Researcher: The target is a bacterial plasmid stabilization protein: MITLLAKAERDLRRIGPGPQRGRILAGLRDLDAGSDNLDTKALVGSAPWLRLRVGDYRVLYRDTDSAAGVVHVITRIVHRRELDRAVTTLPEG

The starting nanobody is: QVQLVESGGGSVQAGGSLRLSCAASGNTSSIKAMGWFRQGPGKEREGVASIITSNGGTYYTDSVKGRFTISQDNAKNTIYLQMNSLKPEDTAMYFCAGMNWTFKGAIFYEAYSYWGRGTQVTVSS

Folding the sequences together gives this model.
Amino acid sequence: MITLLAKAERDLRRIGPGPQRGRILAGLRDLDAGSDNLDTKALVGSAPWLRLRVGDYRVLYRDTDSAAGVVHVITRIVHRRELDRAVTTLPEG
Amino acid sequence: QVQLVESGGGSVQAGGSLRLSCAASGNTSSIKAMGWFRQGPGKEREGVASIITSNGGTYYTDSVKGRFTISQDNAKNTIYLQMNSLKPEDTAMYFCAGMNWTFKGAIFYEAYSYWGRGTQVTVSS
Repeated sequence: MITLLAKAERDLRRIGPGPQRGRILAGLRDLDAGSDNLDTKALVGSAPWLRLRVGDYRVLYRDTDSAAGVVHVITRIVHRRELDRAVTTLPEG
Repeated sequence: QVQLVESGGGSVQAGGSLRLSCAASGNTSSIKAMGWFRQGPGKEREGVASIITSNGGTYYTDSVKGRFTISQDNAKNTIYLQMNSLKPEDTAMYFCAGMNWTFKGAIFYEAYSYWGRGTQVTVSS
């Protein structure tokens, strides 16, 4: 399951309606489905945080467990040029 | 295939109420969330309310909180939008939509795969 935190919702609104937001949301759908084809990596020095790449964008998230399975908690959705700054704002694990 | 059919639109004076219905048919087991969108003249389509079909979790856009209520009857594959205290600003074509996955959070139209044809709501002063 996907949970968008408030900052991630604002990030998606800032990106605005259109094909780019559609591709990001499709990436989230594929993450929810557990697809093998996703470009995910751990963020070096920022455990437990992960990054999903969707084109020029980076989805910052962490995983938690629930009764219904894994929950992907999305905290930020930023352009790759903003990634280093966005990572400095993540809570420590 | 999934088909969504809205009903219950119409004209009402400000302060009035309307109840919209949306019946889903076809491969309804693929639907994991449903919602209402609206589009006013010259405006972009915006999310109004959504519901996760498995647990009943809801989301509302700020402009309708406290006035609108989304609900579901899973036995009928139907969702409802109870619209109270209607304002002229609520005038729009209202669309039912469905998603084949779920997320908790704000409503983004690009995440929705199934769409109805819409029902008009007109609120006069």

Modeller: Every structure and binding outcome here is a computer prediction, not a measurement.

Researcher: Numbering each chain sequentially, the first round is T102P in the binder's CDR3. How does it fare?

Modeller: It scores level with the starting design, which remains the template. Thr102 only grazes target Met1, Ile2 and Asp32. Proline settles against Asp32, but contacts shift elsewhere with no net benefit.

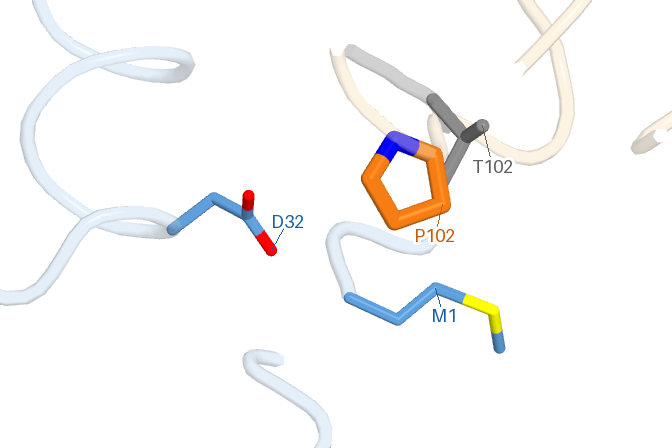
T102P is shown with the old side chain in gray, the new in orange, and target Met1 and Asp32 in blue. Here and below, any dashes link polar atoms that lie close in one sampled model; a bond that most other predictions lack is treated as absent in the text.

Researcher: What about Y59F+K104D+F108L, spanning CDR2 and CDR3?

Modeller: The calculation strongly disfavors it. Binder Leu108 keeps target Leu12 and Leu25 but loses Arg13 and Arg21, whose long side chains may suit an aromatic ring better. Binder Asp104 retains its backbone hydrogen bonds, and position 59 loses only faint contacts. That suggests F108L is responsible, though it is not isolated.

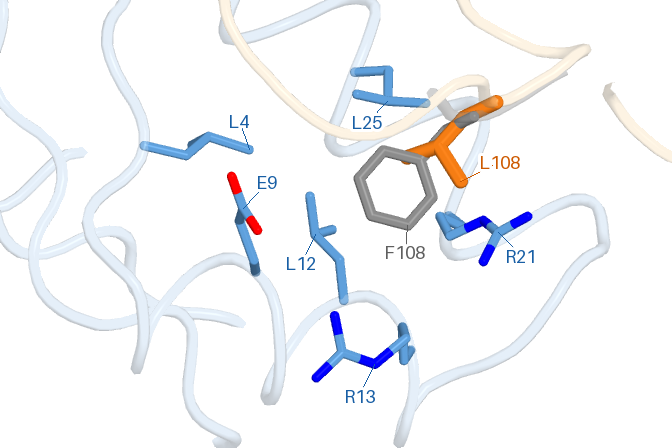
F108L is shown among target Leu12, Arg13, Arg21 and Leu25.

Researcher: And Y59L alone?

Modeller: The result is essentially unchanged, so the template stays. Binder Tyr59 merely brushes target Glu9 and Arg13 here, and leucine gives up those contacts at no evident cost.

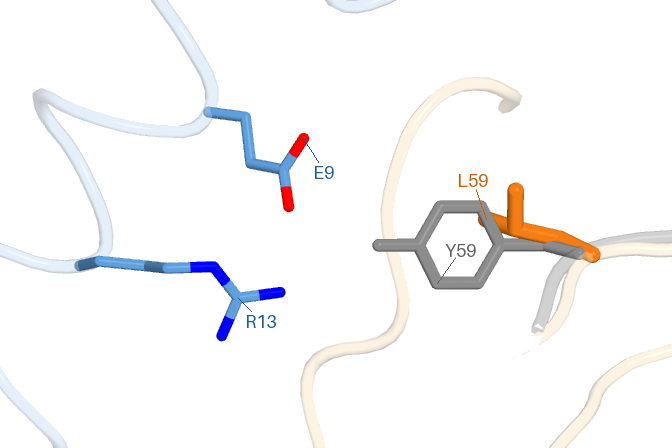
Y59L is shown near target Glu9 and Arg13.

Researcher: What does G105P do in CDR3?

Modeller: It ties with the template and is not kept. Glycine skims target Glu9, whereas proline rests on Leu4 and Glu9. Losses may offset this: binder Ala106 stops packing on Glu9, and binder Phe108 trades target Leu25 for Glu9.

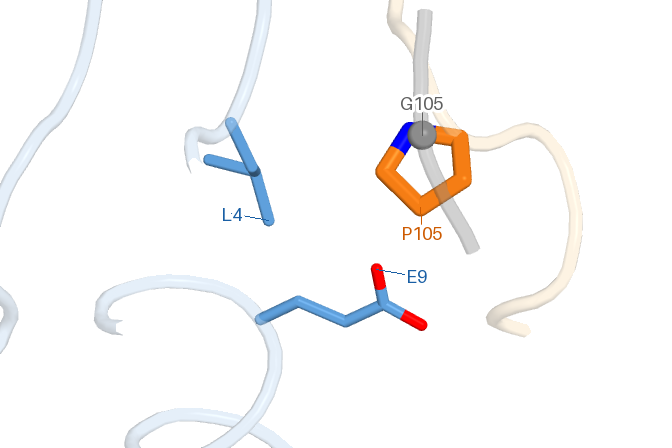
G105P is shown beside target Leu4 and Glu9.

Researcher: Next is N100L+A106P+E110Y, all in CDR3.

Modeller: It scores far below the template. Binder Glu110 forms a salt bridge with target Arg21 and a hydrogen bond to the Gly18 backbone; tyrosine offers only packing, on target Leu12, Arg21 and Leu25. Binder Pro106, lacking an amide hydrogen, loses the backbone bond to target Glu9, and binder Leu100 loses a faint touch on target Arg29. The missing polar bonds are a plausible cause, but the swaps cannot be separated.

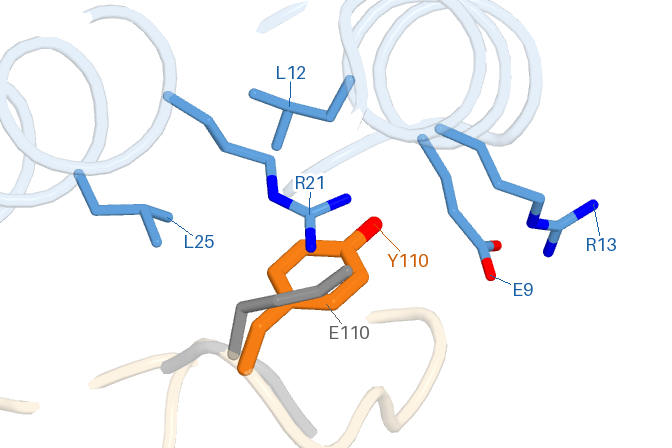
E110Y is shown near target Leu12, Arg21 and Leu25, with the old binder laid onto the new pose.

Researcher: How about F103L in the same loop?

Modeller: It is favored and becomes the template. Binder Phe103 lies against target Ile2, Leu4 and Leu25, and leucine keeps Ile2 and Leu4. A smaller hydrophobic side chain may fit more comfortably, although the contacts alone do not explain the gain.

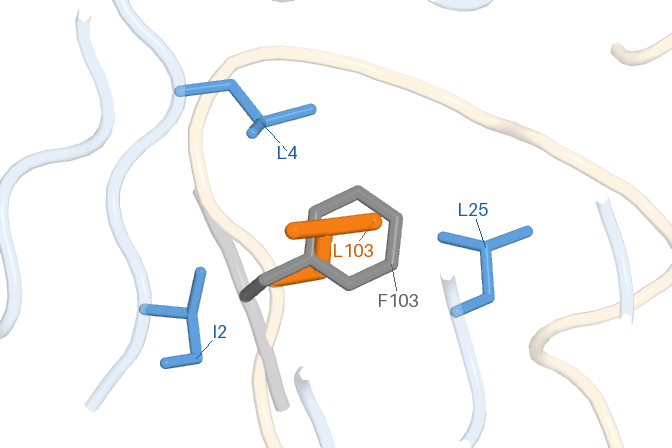
F103L is shown with target Ile2, Leu4 and Leu25.

Researcher: What happens with A33V+T102P+Y109E, in CDR1 and CDR3?

Modeller: It scores above the template, and all three swaps carry forward. Where threonine made glancing contact, binder Pro102 packs against target Met1 and Asp32 and forms a backbone hydrogen bond with Ile2. Binder Ile52 also reaches Met1, while binder Val33 and Glu109 make no steady contact. Closer pairing with the target's first strand may help, but T102P alone was neutral earlier, so no single swap earns the credit.

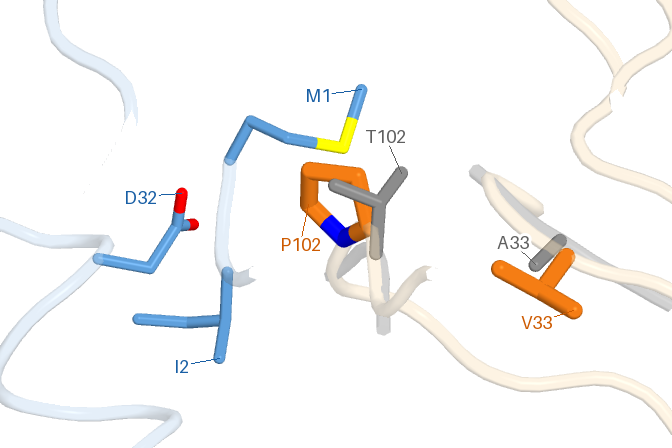
T102P and A33V are shown with target Met1, Ile2 and Asp32.

Researcher: And L103Y?

Modeller: The calculation disfavors it. Tyrosine adds target Leu4 to leucine's contact with Ile2, but binder Trp101 loses target Leu25 and binder Ile52 loses target Met1. As with phenylalanine, a ring may be too bulky here.

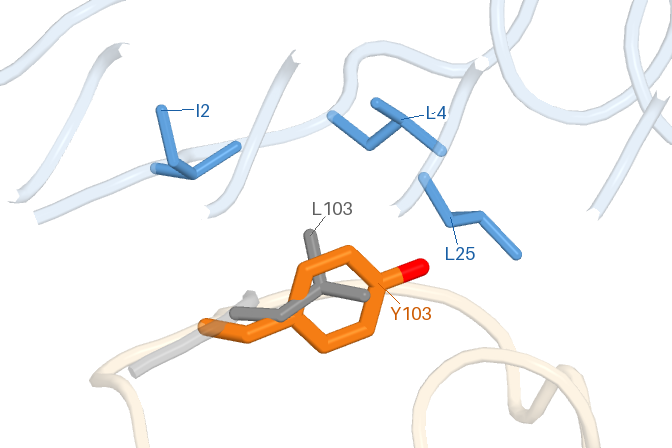
L103Y is shown with target Ile2, Leu4 and Leu25.

Researcher: What does W101N give in CDR3?

Modeller: It falls far below the template. The binder's tryptophan spans target Ile2, Leu25, Leu28 and Arg29, bridging strand and helix. With small, polar asparagine, the binder cannot be placed reliably, suggesting that this broad hydrophobic contact anchors it.

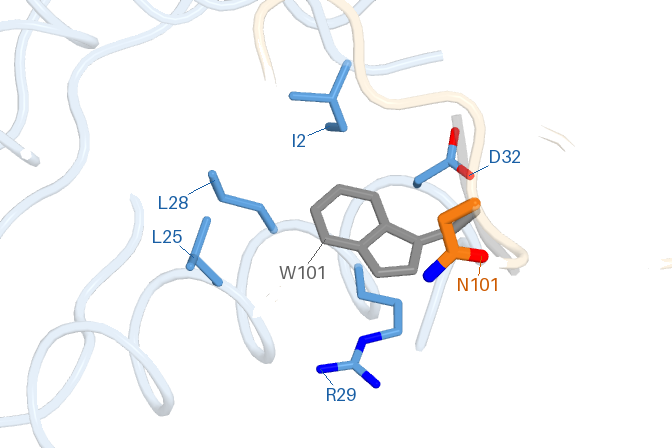
W101N is shown with target Ile2, Leu25, Leu28 and Arg29.

Researcher: And I52R in CDR2?

Modeller: It is heavily disfavored. Isoleucine sits against target Met1, which arginine hardly reaches. Binder Pro102 also loses Met1 and its backbone bond to target Ile2, so a long, charged side chain seems to unsettle the strand pairing.

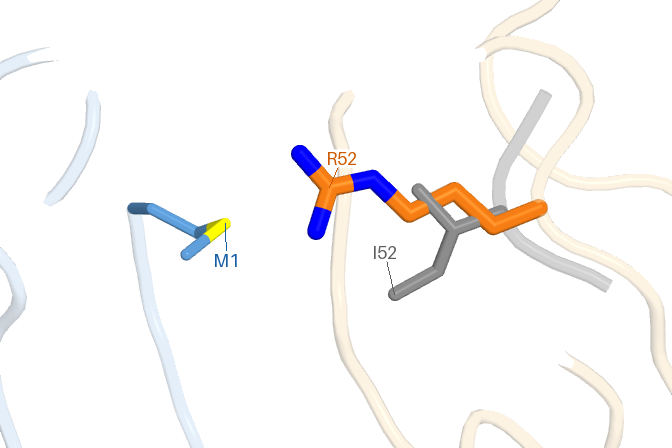
I52R is shown beside target Met1.

Researcher: How does W101I fare?

Modeller: It scores far below the template, with no dependable bound arrangement predicted. Hydrophobicity alone appears insufficient: isoleucine probably cannot cover the surface from target Ile2 to Arg29 as the indole ring does.

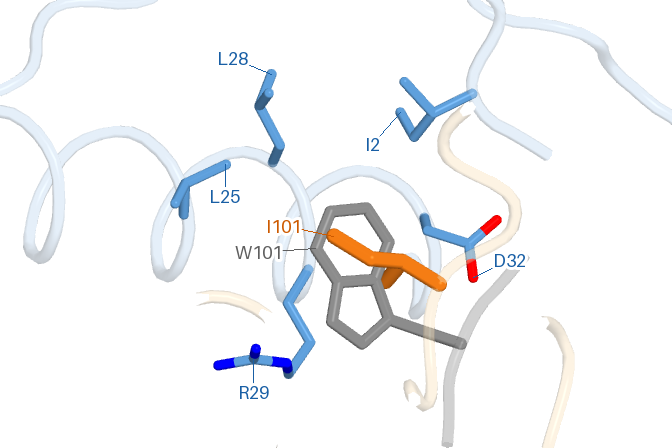
W101I is shown with target Ile2, Leu25, Leu28 and Arg29.

Researcher: What about F108Y?

Modeller: This swap is strongly disfavored. The binder's ring keeps target Leu12, Arg21 and Leu25 but no longer packs on Glu9 or Arg13, and binder Ile52 and Pro102 both lose target Met1. Accommodating the hydroxyl may shift the whole interface.

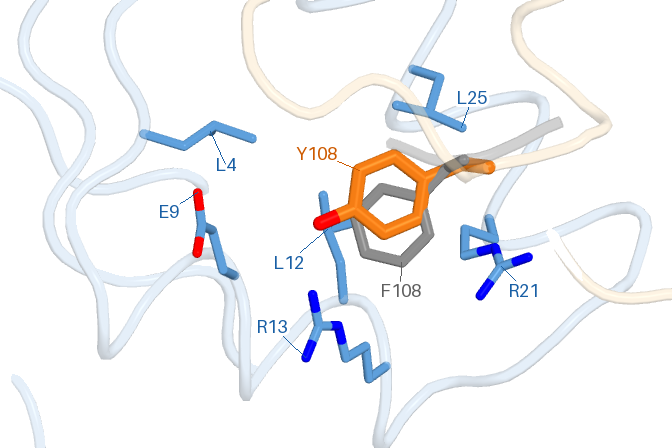
F108Y is shown among target Glu9, Leu12, Arg13, Arg21 and Leu25.

Researcher: And the combination P102I+K104T+F108Y?

Modeller: It lands far below the template. Binder Tyr108 now hydrogen-bonds to target Glu9, and binder Thr104 to target Thr3. However, the ring again loses target Arg13, and binder Ile102 loses target Asp32. New hydrogen bonds need not repay lost packing, since polar groups must shed water to form them.

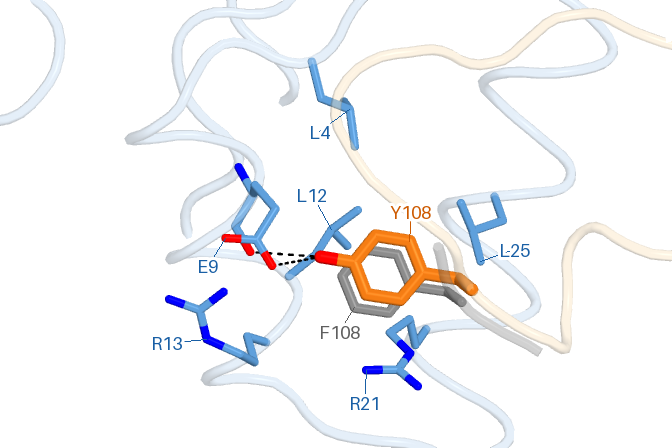
F108Y is shown with target Glu9, Leu12, Arg13, Arg21 and Leu25.

Researcher: The next round is I52Y+L103F+A111G.

Modeller: The calculation disfavors it by a wide margin. Binder Tyr52 keeps target Met1, and binder Phe103 gains target Leu4 and Leu25. But removing the methyl at CDR3 position 111 weakens its contact with Leu25, which binder Trp101 and Phe108 also lose. Binder Lys104 drops its backbone bond to Leu4. Any of the swaps could contribute.

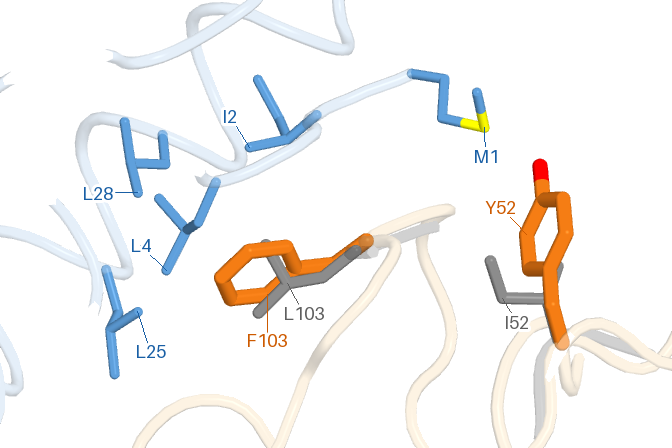
L103F and I52Y are shown with target Met1, Ile2, Leu4 and Leu25.

Researcher: What comes of W101Y+P102V+L103V?

Modeller: It scores far below the template. Binder Tyr101 hydrogen-bonds to the target's Leu25 backbone and leans on Arg29 and Asp32, giving up tryptophan's packing on Ile2, Leu25 and Leu28. Binder Val102 loses Asp32, while binder Val103 adds target Leu4. The earlier swaps at 101 make tryptophan's removal the likeliest cause.

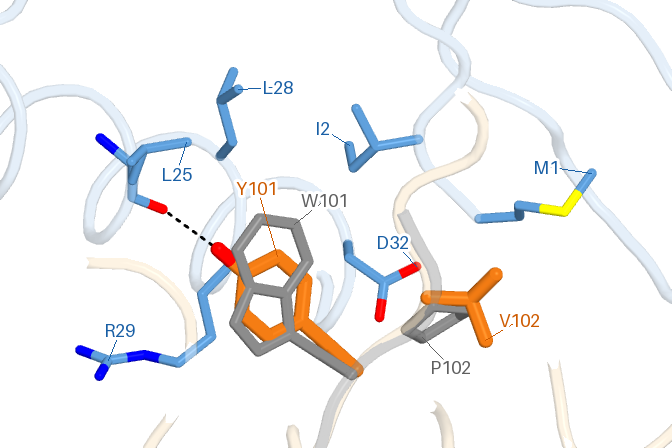
W101Y and P102V are shown with target Met1, Ile2, Leu25, Arg29 and Asp32.

Researcher: And G105A?

Modeller: It is sharply disfavored. Glycine lightly touches target Leu4 and Glu9, and alanine only Glu9. Binder Phe108 loses Glu9, and binder Ile52 loses target Met1. These changes hardly explain so large a drop, especially as proline was tolerated in the starting design.

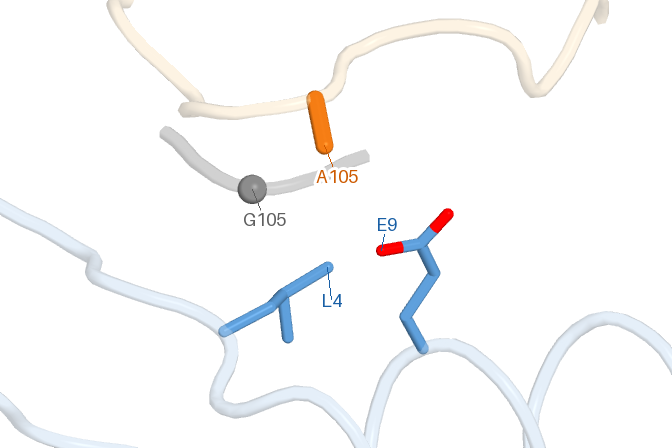
G105A is shown beside target Leu4 and Glu9.

Researcher: How about K104L?

Modeller: It comes out about even, and the template keeps lysine. Leucine gives up packing on target Thr3 but preserves the backbone hydrogen bonds to Ile2 and Leu4. This position appears to work mainly through its backbone.

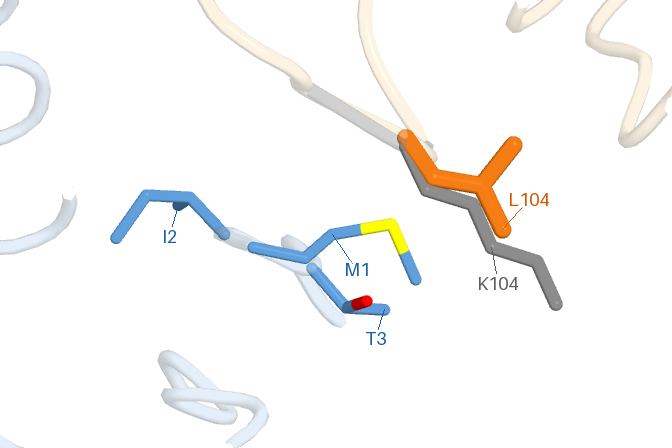
K104L is shown with target Met1, Ile2 and Thr3.

Researcher: What about I52T+G105V+A111L?

Modeller: It scores far below the template. Binder Val105 meets target Glu9 and binder Leu111 keeps target Leu25, but binder Thr52 loses target Met1. Binder Pro102 also loses Met1 and its bond to target Ile2. New hydrogen bonds to target Arg29 and Asp32 do not compensate. The pattern resembles I52R, though I52T is not isolated.

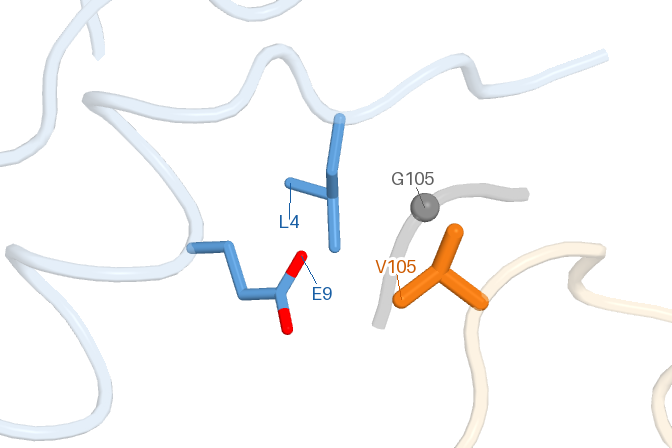
G105V is shown beside target Leu4 and Glu9.

Researcher: Which design is best overall?

Modeller: The one carrying A33V+T102P+F103L+Y109E. It scores far above the start, and its interface is predicted with confidence. Its sequence is: QVQLVESGGGSVQAGGSLRLSCAASGNTSSIKVMGWFRQGPGKEREGVASIITSNGGTYYTDSVKGRFTISQDNAKNTIYLQMNSLKPEDTAMYFCAGMNWPLKGAIFEEAYSYWGRGTQVTVSS

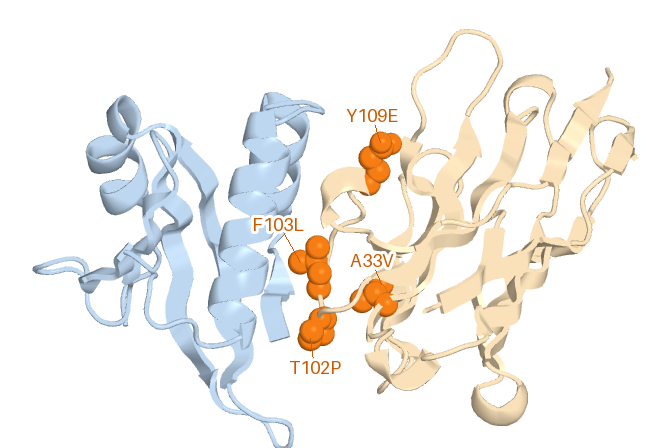
The final complex is shown with the target in pale blue, the binder in pale orange, and side chains that differ from the start as orange spheres.

Researcher: What does this target want from a binder?

Modeller: The predictions favor a CDR3 that pairs with the target's first strand and covers the neighboring helices. Binder positions 102 and 104 supply backbone bonds to target Ile2 and Leu4, with some side-chain freedom at 104. Tryptophan at 101 and phenylalanine at 108 provide broad packing, while 103 does better with leucine than with an aromatic ring.

Around that core, the favored design has hydrophobic Ile52 on target Met1, Ala111 on target Leu25, and acidic Glu110 paired with target Arg21, though 110 and 111 are varied only in combinations. Binder Tyr59 hydrogen-bonds to target Glu9 in the final model, but is replaceable in the starting design.

The predictions argue against shrinking the binder's Trp101, adding a hydroxyl at 108, or putting arginine at 52 or alanine at 105. Extra hydrogen bonds bring no net benefit here when the core packing is lost.